# Designing a minibinder against protein-L-isoaspartate O-methyltransferase

The target was protein-L-isoaspartate O-methyltransferase from Bradyrhizobium.

Target sequence: MNIREVRQLYARQILAMVGADRDKKLEKAFSAVPREHFLVGRRWHAVTPWAPHLRLPTNDPTLLYQDVVISLDPKRGVNNGSPSLHAWLMHRVGPLPGATVVHVGAGTGYFSAILAELVGKKGRVLAIEYDKSLAKFARENLRLWGNVEVLNADGKNCALPLADLIYVNFAVSRPAVTWIENLKDGGRLLFPLGTPEAEARFVGRHAMHAVALLVRRRRKEFAAEALREVSFVFAEGSDAAVGASEERRLRKALASKGWQNVSTLYWKQRAKGRCWYAAKDWALGVKS

Starting binder sequence: MKTFKELIDEIVDLFKKYNLNNGKEIYLESVDFSEKKGVDFGDKEEWAEAYLEYVKLYVKKIQQ

Predicted starting complex, target first:
């Protein structure tokens, strides 16, 4: 069995695991992108809850074609994330043919290439990576996708095109202004809302109990849905941080079971009802 | 002895048949199961057999 056949089996497996086996465009996208071309070196380490640096054989890429998190840089805690989580999230954001997508926290570009396959030749992906060396690898890895541009920048604080989807692959304690204000009408923002935690098993800051939020713009209003609890690396940079008091309030709100009822994002406007969480200039309202 | 393809196809069929939408958790539990059995994680047929075995056990548990 050649590696292309293994990758086809991988795509089928991943989609079946998340109940998305009928999403044939997503299956084709996962089948089309060679994961091994987006990984650093040949010393691949899987990250699991009980073995964060499980060493994989260096000469068999077959083992990459399962639902594993792969360590990109163990010393910095940089990972190529869970295929099943990304498949589920991409399925939930809906169809993307011809879309303009901003991928924030692109890493080495693996999921950017999958997004590029989903949008097709008439769409485009702007892949944004904070780390200069990762952005360089992503640019090299993505050179064969003519519909992808890579930017080395702080994706929380840079100019963005108006987008049909802004897909964020790190946790923050507040949505970035540039994400909300650059959504097209009908556009969608997917980001993990969380707080940084000290976790002895991982280098760097992580949000182990973040909530994946899906925000949909309709004119000047925003619907929101809390999809599920997720774990992501927490954003780099000091200007996305909230003060200690606000961080504690958000951590307490996340520990409650009320986030499942989130239905609305109030952005720079007064909340019109009960909120699960309220900050100075934004709030997450609940269903009545 | 089943081929790697046959093992993966059977796992996929179980996920579809029983609507198992928590596949990430099931997969991670199967890794723990495999380690306890001493499975060579680098041998794709060996781990796929253990993975299938675990999914079958999981299905039995939810059927009671």
């Amino acid at each position: 069995m050649n590696i292309r056949e293994v990758r086809q089996l991988y795509a089928r497996q991943i989609l079946a695991m998340v109940g998305a086996d009928r999403d044939k465009k997503l299956e084709k996208a996962f089948s089309a992108v060679p994961r091994e071309h987006f990984l650093v070196g040949r010393r691949w380490h899987a990250v699991t809850p009980w073995a964060p640096h499980l060493r994989l054989p260096t000469n068999d890429p077959t083992l990459l074609y399962q639902d594993v998190v792969i360590s990109l840089d163990p010393k910095r805690g940089v990972n190529n994330g869970s295929p099943s989580l990304h498949a589920w999230l991409m399925h939930r954001v809906g169809p993307l043919p011809g879309a303009t997508v901003v991928h924030v926290g692109a890493g080495t570009g693996y999921f950017s290439a999958i997004l590029a396959e989903l949008v097709g030749k008439k769409g485009r992906v702007l892949a944004i990576e904070y780390d200069k060396s990762l952005a360089k690898f992503a640019r090299e890895n993505l050179r064969l996708w003519g519909n992808v541009e890579v930017l080395n920048a702080d994706g929380k604080n840079c100019a963005l095109p108006l987008a049909d989807l802004i897909y964020v692959n790190f946790a923050v304690s507040r949505p970035a202004v540039t994400w909300i204000e650059n959504l097209k009408d009908g556009g969608r923002l997917l980001f993990p809302l969380g707080t940084p935690e000290a976790e002895a098993r991982f280098v760097g800051r992580h949000a182990m109990h973040a909530v994946a939020l899906l925000v949909r713009r309709r004119r000047k209003e925003f619907a929101a849905e809390a999809l599920r609890e997720v774990s992501f690396v927490f954003a780099e940079g000091s200007d996305a941080a909230v003060g200690a008091s606000e961080e504690r309030r958000l951590r307490k709100a996340l520990a409650s079971k009320g986030w499942q009822n989130v239905s609305t994002l109030y952005w720079k406007q007064r909340a019109k009802g009960r909120c699960w969480y309220a900050a100075k200039d934004w709030a997450l309202g609940v269903k009545s | 002895m089943k081929t790697f393809k046959e093992l993966i196809d059977e796992i996929v069929d179980l996920f579809k048949k029983y609507n198992l939408n928590n596949g990430k958790e099931i997969y991670l539990e199967s890794v723990d199961f495999s380690e306890k059995k001493g499975v060579d994680f680098g041998d794709k047929e060996e781990w796929a057999e253990a993975y299938l075995e675990y999914v079958k056990l999981y299905v039995k548990k939810i059927q009671q």

Binding was never measured, and every structure and outcome described here came from a computational prediction.

## Contacts across the binder's three helices

The first candidate, I8A, ranked far lower than the starting design. In binder helix 1, I8 had packed against target L9, and with alanine there the complex could not be modelled reliably. This arrangement may have depended on the reach of the larger side chain. Isoleucine was retained.

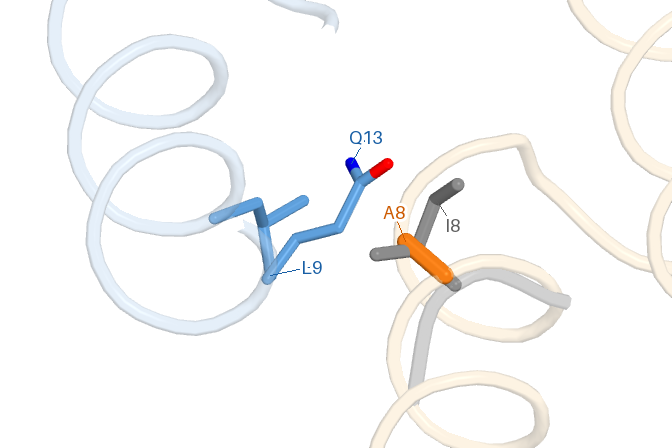
I8A is laid onto the earlier pose near target L9 and Q13, with the old side chain gray, the new one orange and target residues blue. The close-ups each come from a single predicted structure, whose polar contacts are dashed; the discussion ignores those that don't recur across predictions.

K44T, in helix 3, was predicted to strengthen binding and became the best design so far. Lysine had rested against target T62, whereas threonine only grazed T62 and L63. Binder F41 gained contact with target Q66, while binder F4, Y27 and W47 lost contact with target T62, V68 and L63, respectively. These changes did not clearly explain the gain.

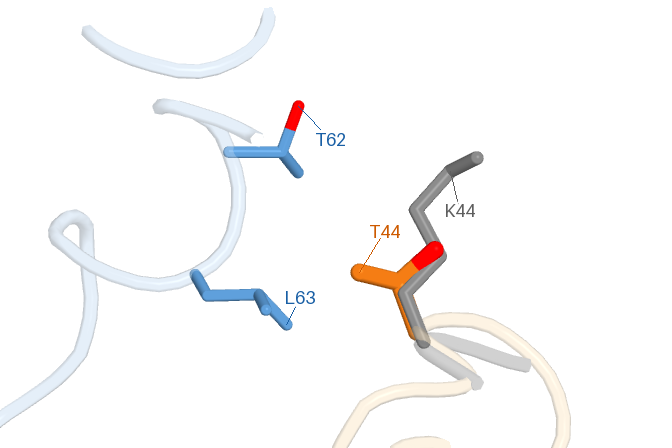
K44T is shown with target T62 and L63.

Computed binding went up again with K24T in helix 2, which was also carried forward. Lysine had formed a hydrogen bond to target S82. Threonine instead lay against target D67 and bonded to its backbone, as a short side chain with a hydroxyl can at close range.

The binder also shifted. Its K16 formed a salt bridge with target D21, its Y27 bonded to the backbone of target L63, and its I8 moved from target L9 to Q13. The salt bridge between binder D9 and target R12 was lost. The benefit may therefore have come from the new placement as much as from threonine itself.

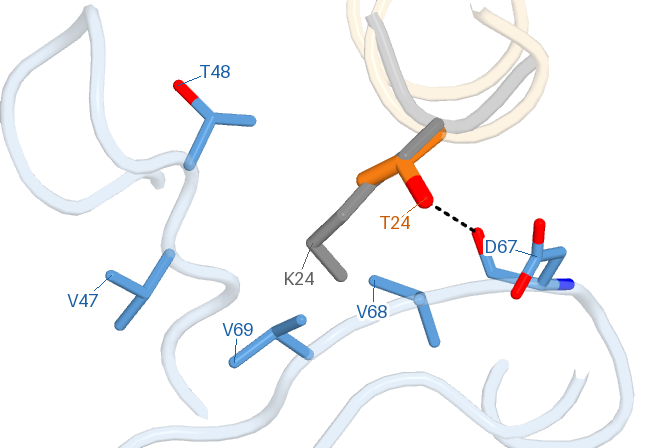
K24T is shown with the old binder laid onto the new pose, near target V47, T48, D67, V68 and V69.

V31P ranked far lower than the best design so far and was discarded. Valine had packed from helix 2 against target P57, but the proline candidate had no dependable placement. Proline lacks the backbone NH needed for helical hydrogen bonding, so it probably disturbed the helix.

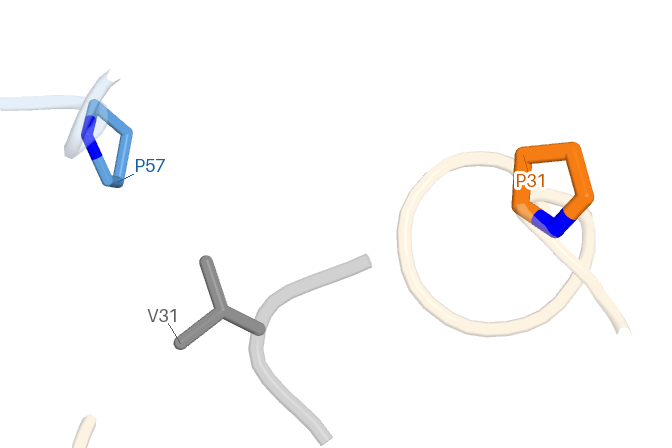
V31P is laid onto the earlier pose beside target P57.

## Where helices 1 and 3 meet the target

K5V was expected to hurt binding badly and was not kept. Binder K5, in helix 1, had lain against target L9, a contact that lysine can make through the hydrocarbon part of its side chain. With valine, which is shorter and less favorable in helices, the predicted complex became uncertain.

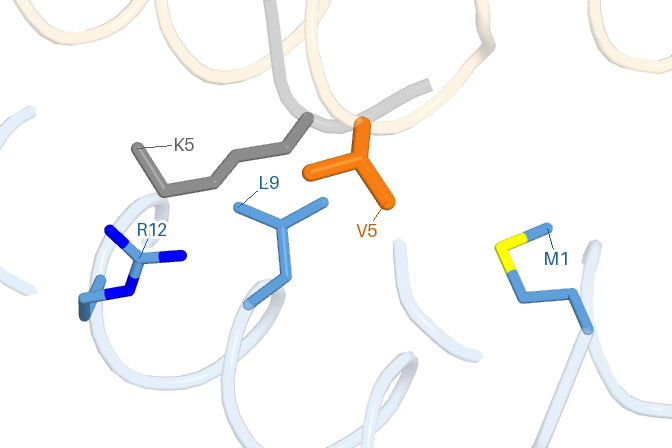
K5V is shown with target M1, L9 and R12.

Computed binding fell sharply with W47F in helix 3, so tryptophan stayed. It had covered target T62, L63 and Q66, whereas phenylalanine reached T62 and L63 but not Q66. Binder F41 also lost target T58, although binder K16 gained target A16. The smaller ring apparently covered too little of this surface.

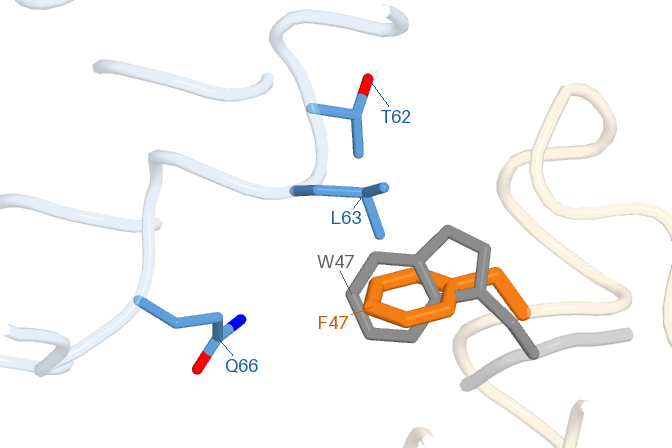
W47F is shown with target T62, L63 and Q66.

K5F also ranked far lower and was dropped. As with valine, replacing the lysine that touched target L9 left no trustworthy model of the complex. Since both a small and a large hydrophobic residue fared poorly, lysine's flexibility or charge may have mattered more than size.

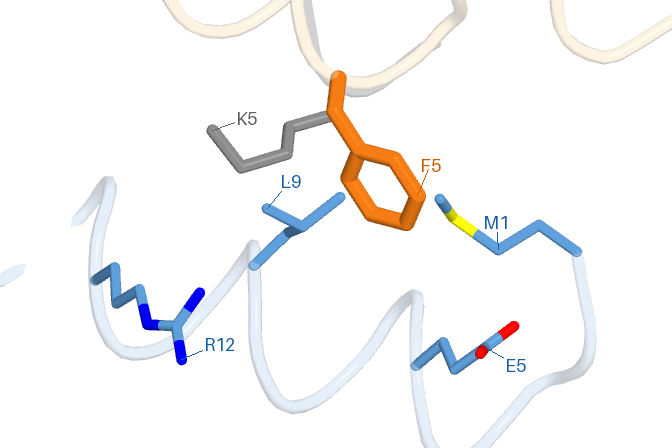
K5F is laid onto the earlier pose near target M1, E5, L9 and R12.

V12I, in helix 1, left computed binding about the same. Valine had touched target Q13, and the slightly larger isoleucine reached R12 as well. Binder D9 regained its salt bridge to target R12, binder Y51 bonded to target Q13, and binder K16 met target A16, while binder I8 lost target Q13. The extra contacts brought no clear advantage, and valine remained.

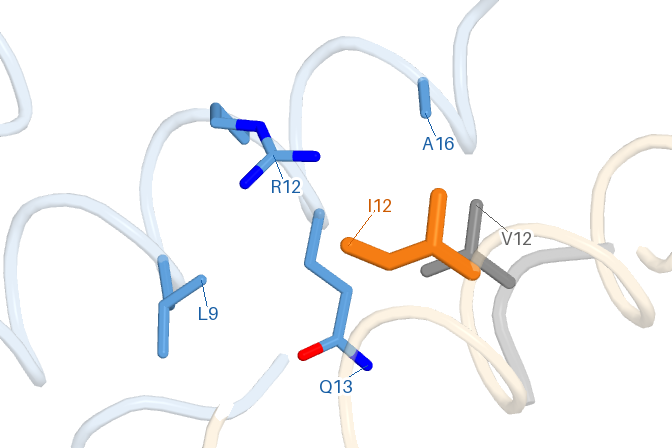
V12I is shown with target L9, R12, Q13 and A16.

I8A, now made on the design carrying K44T + K24T, was predicted to strengthen binding greatly and became the best design so far. Isoleucine had been resting on target Q13. With alanine, the binder shifted and position 8 settled against target L9. Binder I11 joined it there, binder F4 moved from target M1 to E5, and the salt bridge from binder D9 to target R12 returned. Binder K5 left target L9, and binder V12 left target Q13.

The small side chain plausibly let helix 1 seat differently against the target's first helix. The same replacement had ranked far lower in the starting design, so its value depended on the rest of the binder.

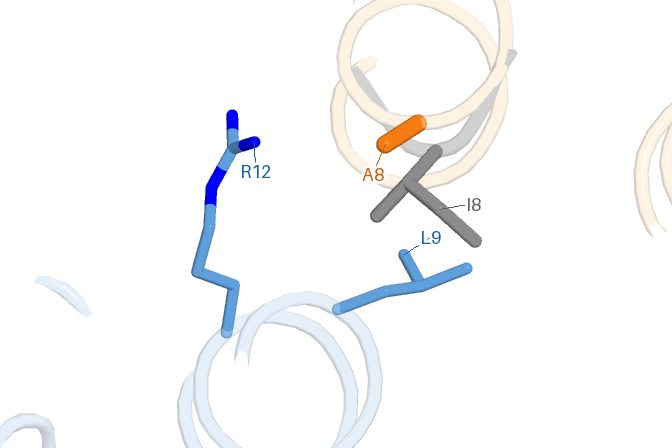
I8A is shown with the old binder laid onto the new pose, beside target L9 and R12.

W47H was expected to hurt binding severely and was set aside. In the shifted complex, binder W47 packed against target V6, L9 and T62, but histidine gave no reliable arrangement. Both histidine and the earlier phenylalanine are smaller than tryptophan, which suggested that this position needed a broad ring.

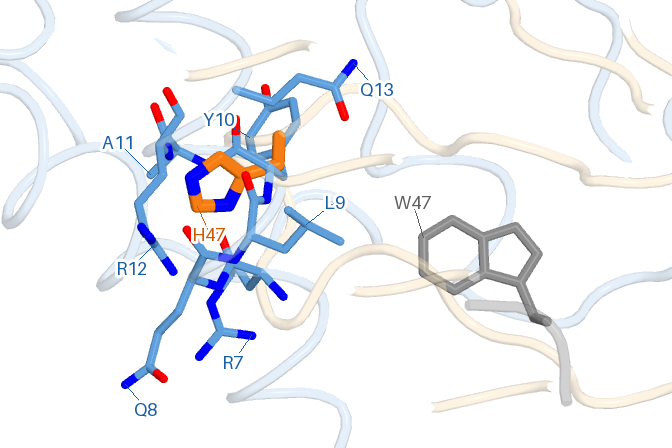
W47H is laid onto the earlier pose near target R7, Q8, L9, Y10, A11, R12 and Q13.

## The periphery of the interface

Y54F, in helix 3, ranked higher and was carried forward. Neither tyrosine nor phenylalanine made lasting contact with the target. Elsewhere, binder T24 gained packing against target W50, and binder F41 exchanged target D60 for T58. Removing the hydroxyl may have adjusted the binder's internal packing, but no direct contact accounted for the result.

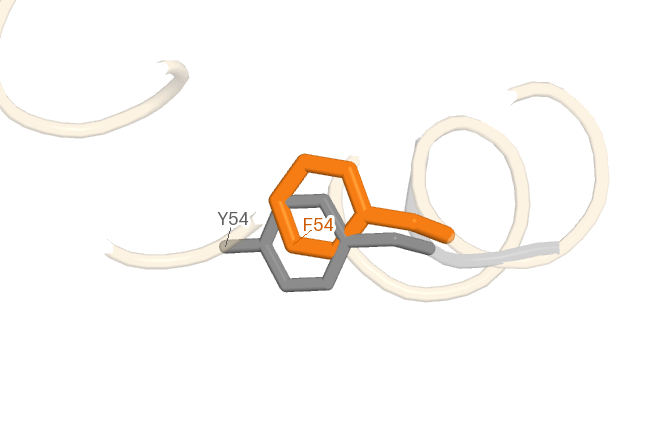
Y54F is shown, with no target residue near enough to be drawn.

E35L, in helix 2, made little difference to computed binding and was not adopted. Glutamate and leucine both lay against target P57, while binder F41 gave up target P57 and T58 for D60. The contact from position 35 seemed to need only some hydrocarbon surface, which either residue could supply.

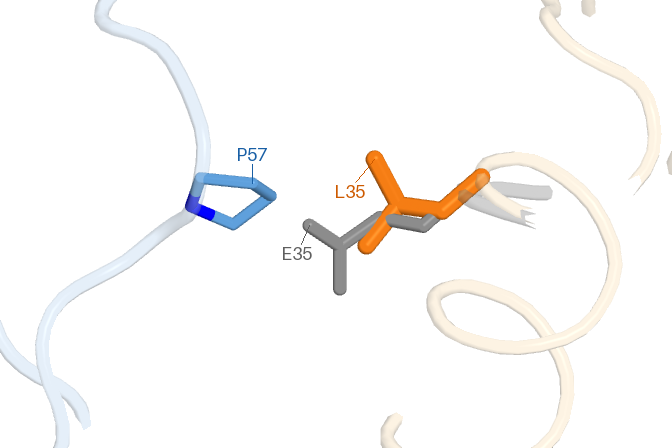
E35L is shown beside target P57.

## Helix 1 beside target R12, Q13 and M17

F15N was predicted to weaken binding greatly, and phenylalanine was kept. Its ring had packed against target Q13 and M17, whereas asparagine only brushed Q13, A16 and M17. Binder T24 also lost target W50, and binder F41 slipped from target P57 and T58 to D60. A short polar side chain was probably a poor substitute for a ring lying against methionine.

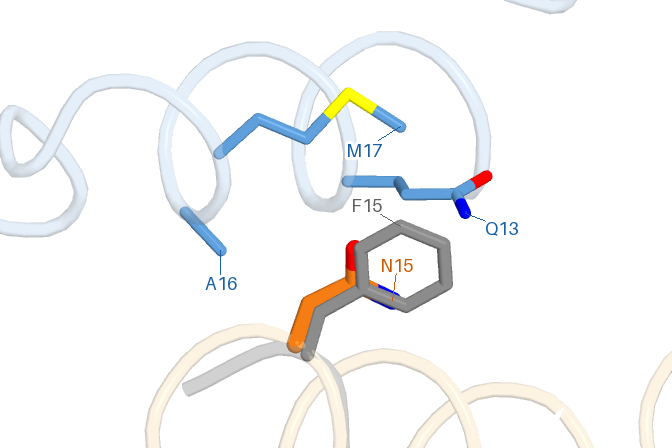
F15N is shown with target Q13, A16 and M17.

Computed binding dropped steeply with D9L, which was discarded. Binder D9 had formed the salt bridge with target R12, and the leucine candidate could not be placed with confidence. Leucine cannot pair with arginine's positive charge, so the loss of that pairing was a likely cause.

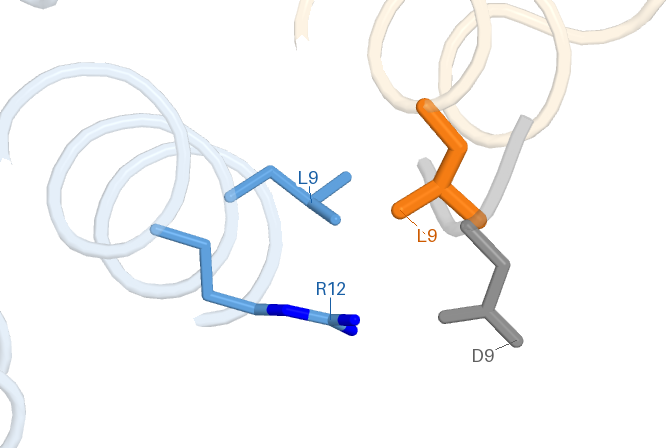
D9L is shown with target L9 and R12.

F15Q ranked lower and was not kept, although the drop was smaller than with asparagine. Glutamine packed against target Q13 and formed hydrogen bonds to its side chain and backbone, but it lost the contact phenylalanine had made with M17. Farther away, binder F41, G42 and T44 lost their contacts with target T58, D60 and M1, respectively. Taken together, the two amides suggested that polar bonds could not make up for hydrophobic packing at position 15.

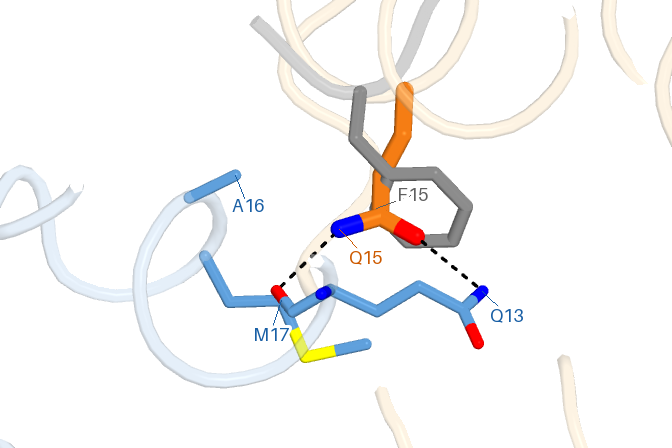
F15Q is shown with target Q13, A16 and M17.

## The loop between helices 2 and 3

F41Y ranked about level with the best design so far, which remained unchanged. Like phenylalanine, tyrosine packed against target P57, T58 and L63 and made a backbone hydrogen bond to T62. It also touched target D60. Binder D40 moved away from the like charge of target D60, but binder G42 lost its backbone hydrogen bond to that residue, and these effects may have offset each other.

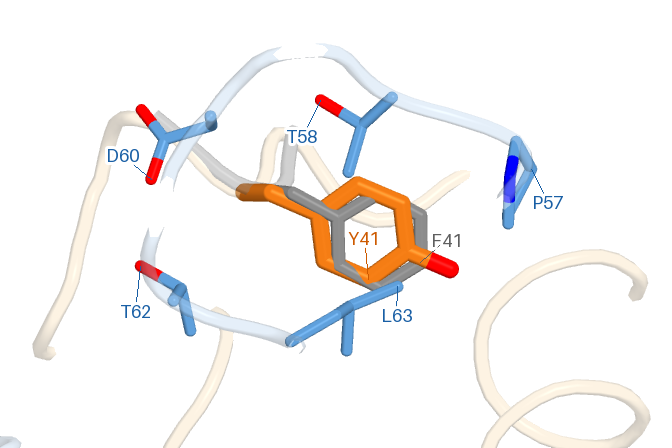
F41Y is shown with target P57, T58, D60, T62 and L63.

## What the predictions favor

The best design overall carried I8A + K24T + K44T + Y54F and ranked far higher than the start, with a confidently predicted interface.

Final binder sequence: MKTFKELADEIVDLFKKYNLNNGTEIYLESVDFSEKKGVDFGDTEEWAEAYLEFVKLYVKKIQQ

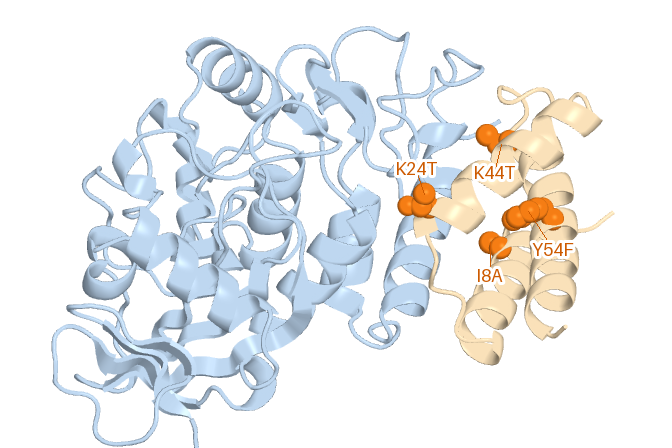
The final complex is shown with the target pale blue, the binder pale orange and side chains that differ from the start as orange spheres.

Along the target's first helix, the predictions favored a broad tryptophan at binder position 47 against target V6 and L9, an acidic residue at 9 opposite target R12, and a hydrophobic ring at 15 against target Q13 and M17. Alanine was preferred at 8, but only once the threonines at 24 and 44 were present. In the final model, binder F4 and I11 also packed around target L9, binder K16 paired with target D21, and binder Y51 bonded to target Q13 and Q66, although these positions were never varied.

On the neighboring target surface, threonine was favored over lysine at binder position 24, which ended up against target W50. Binder Y27, L28 and V31 and an aromatic residue at 41 supplied further packing. Either phenylalanine or tyrosine served at 41, positions 12 and 35 tolerated the replacements tried, and phenylalanine was preferred at 54, away from the target.

The predictions argued against smaller rings at 47, amides at 15, leucine at 9, proline at 31 and, in the arrangement where they were tried, hydrophobic replacements for binder K5.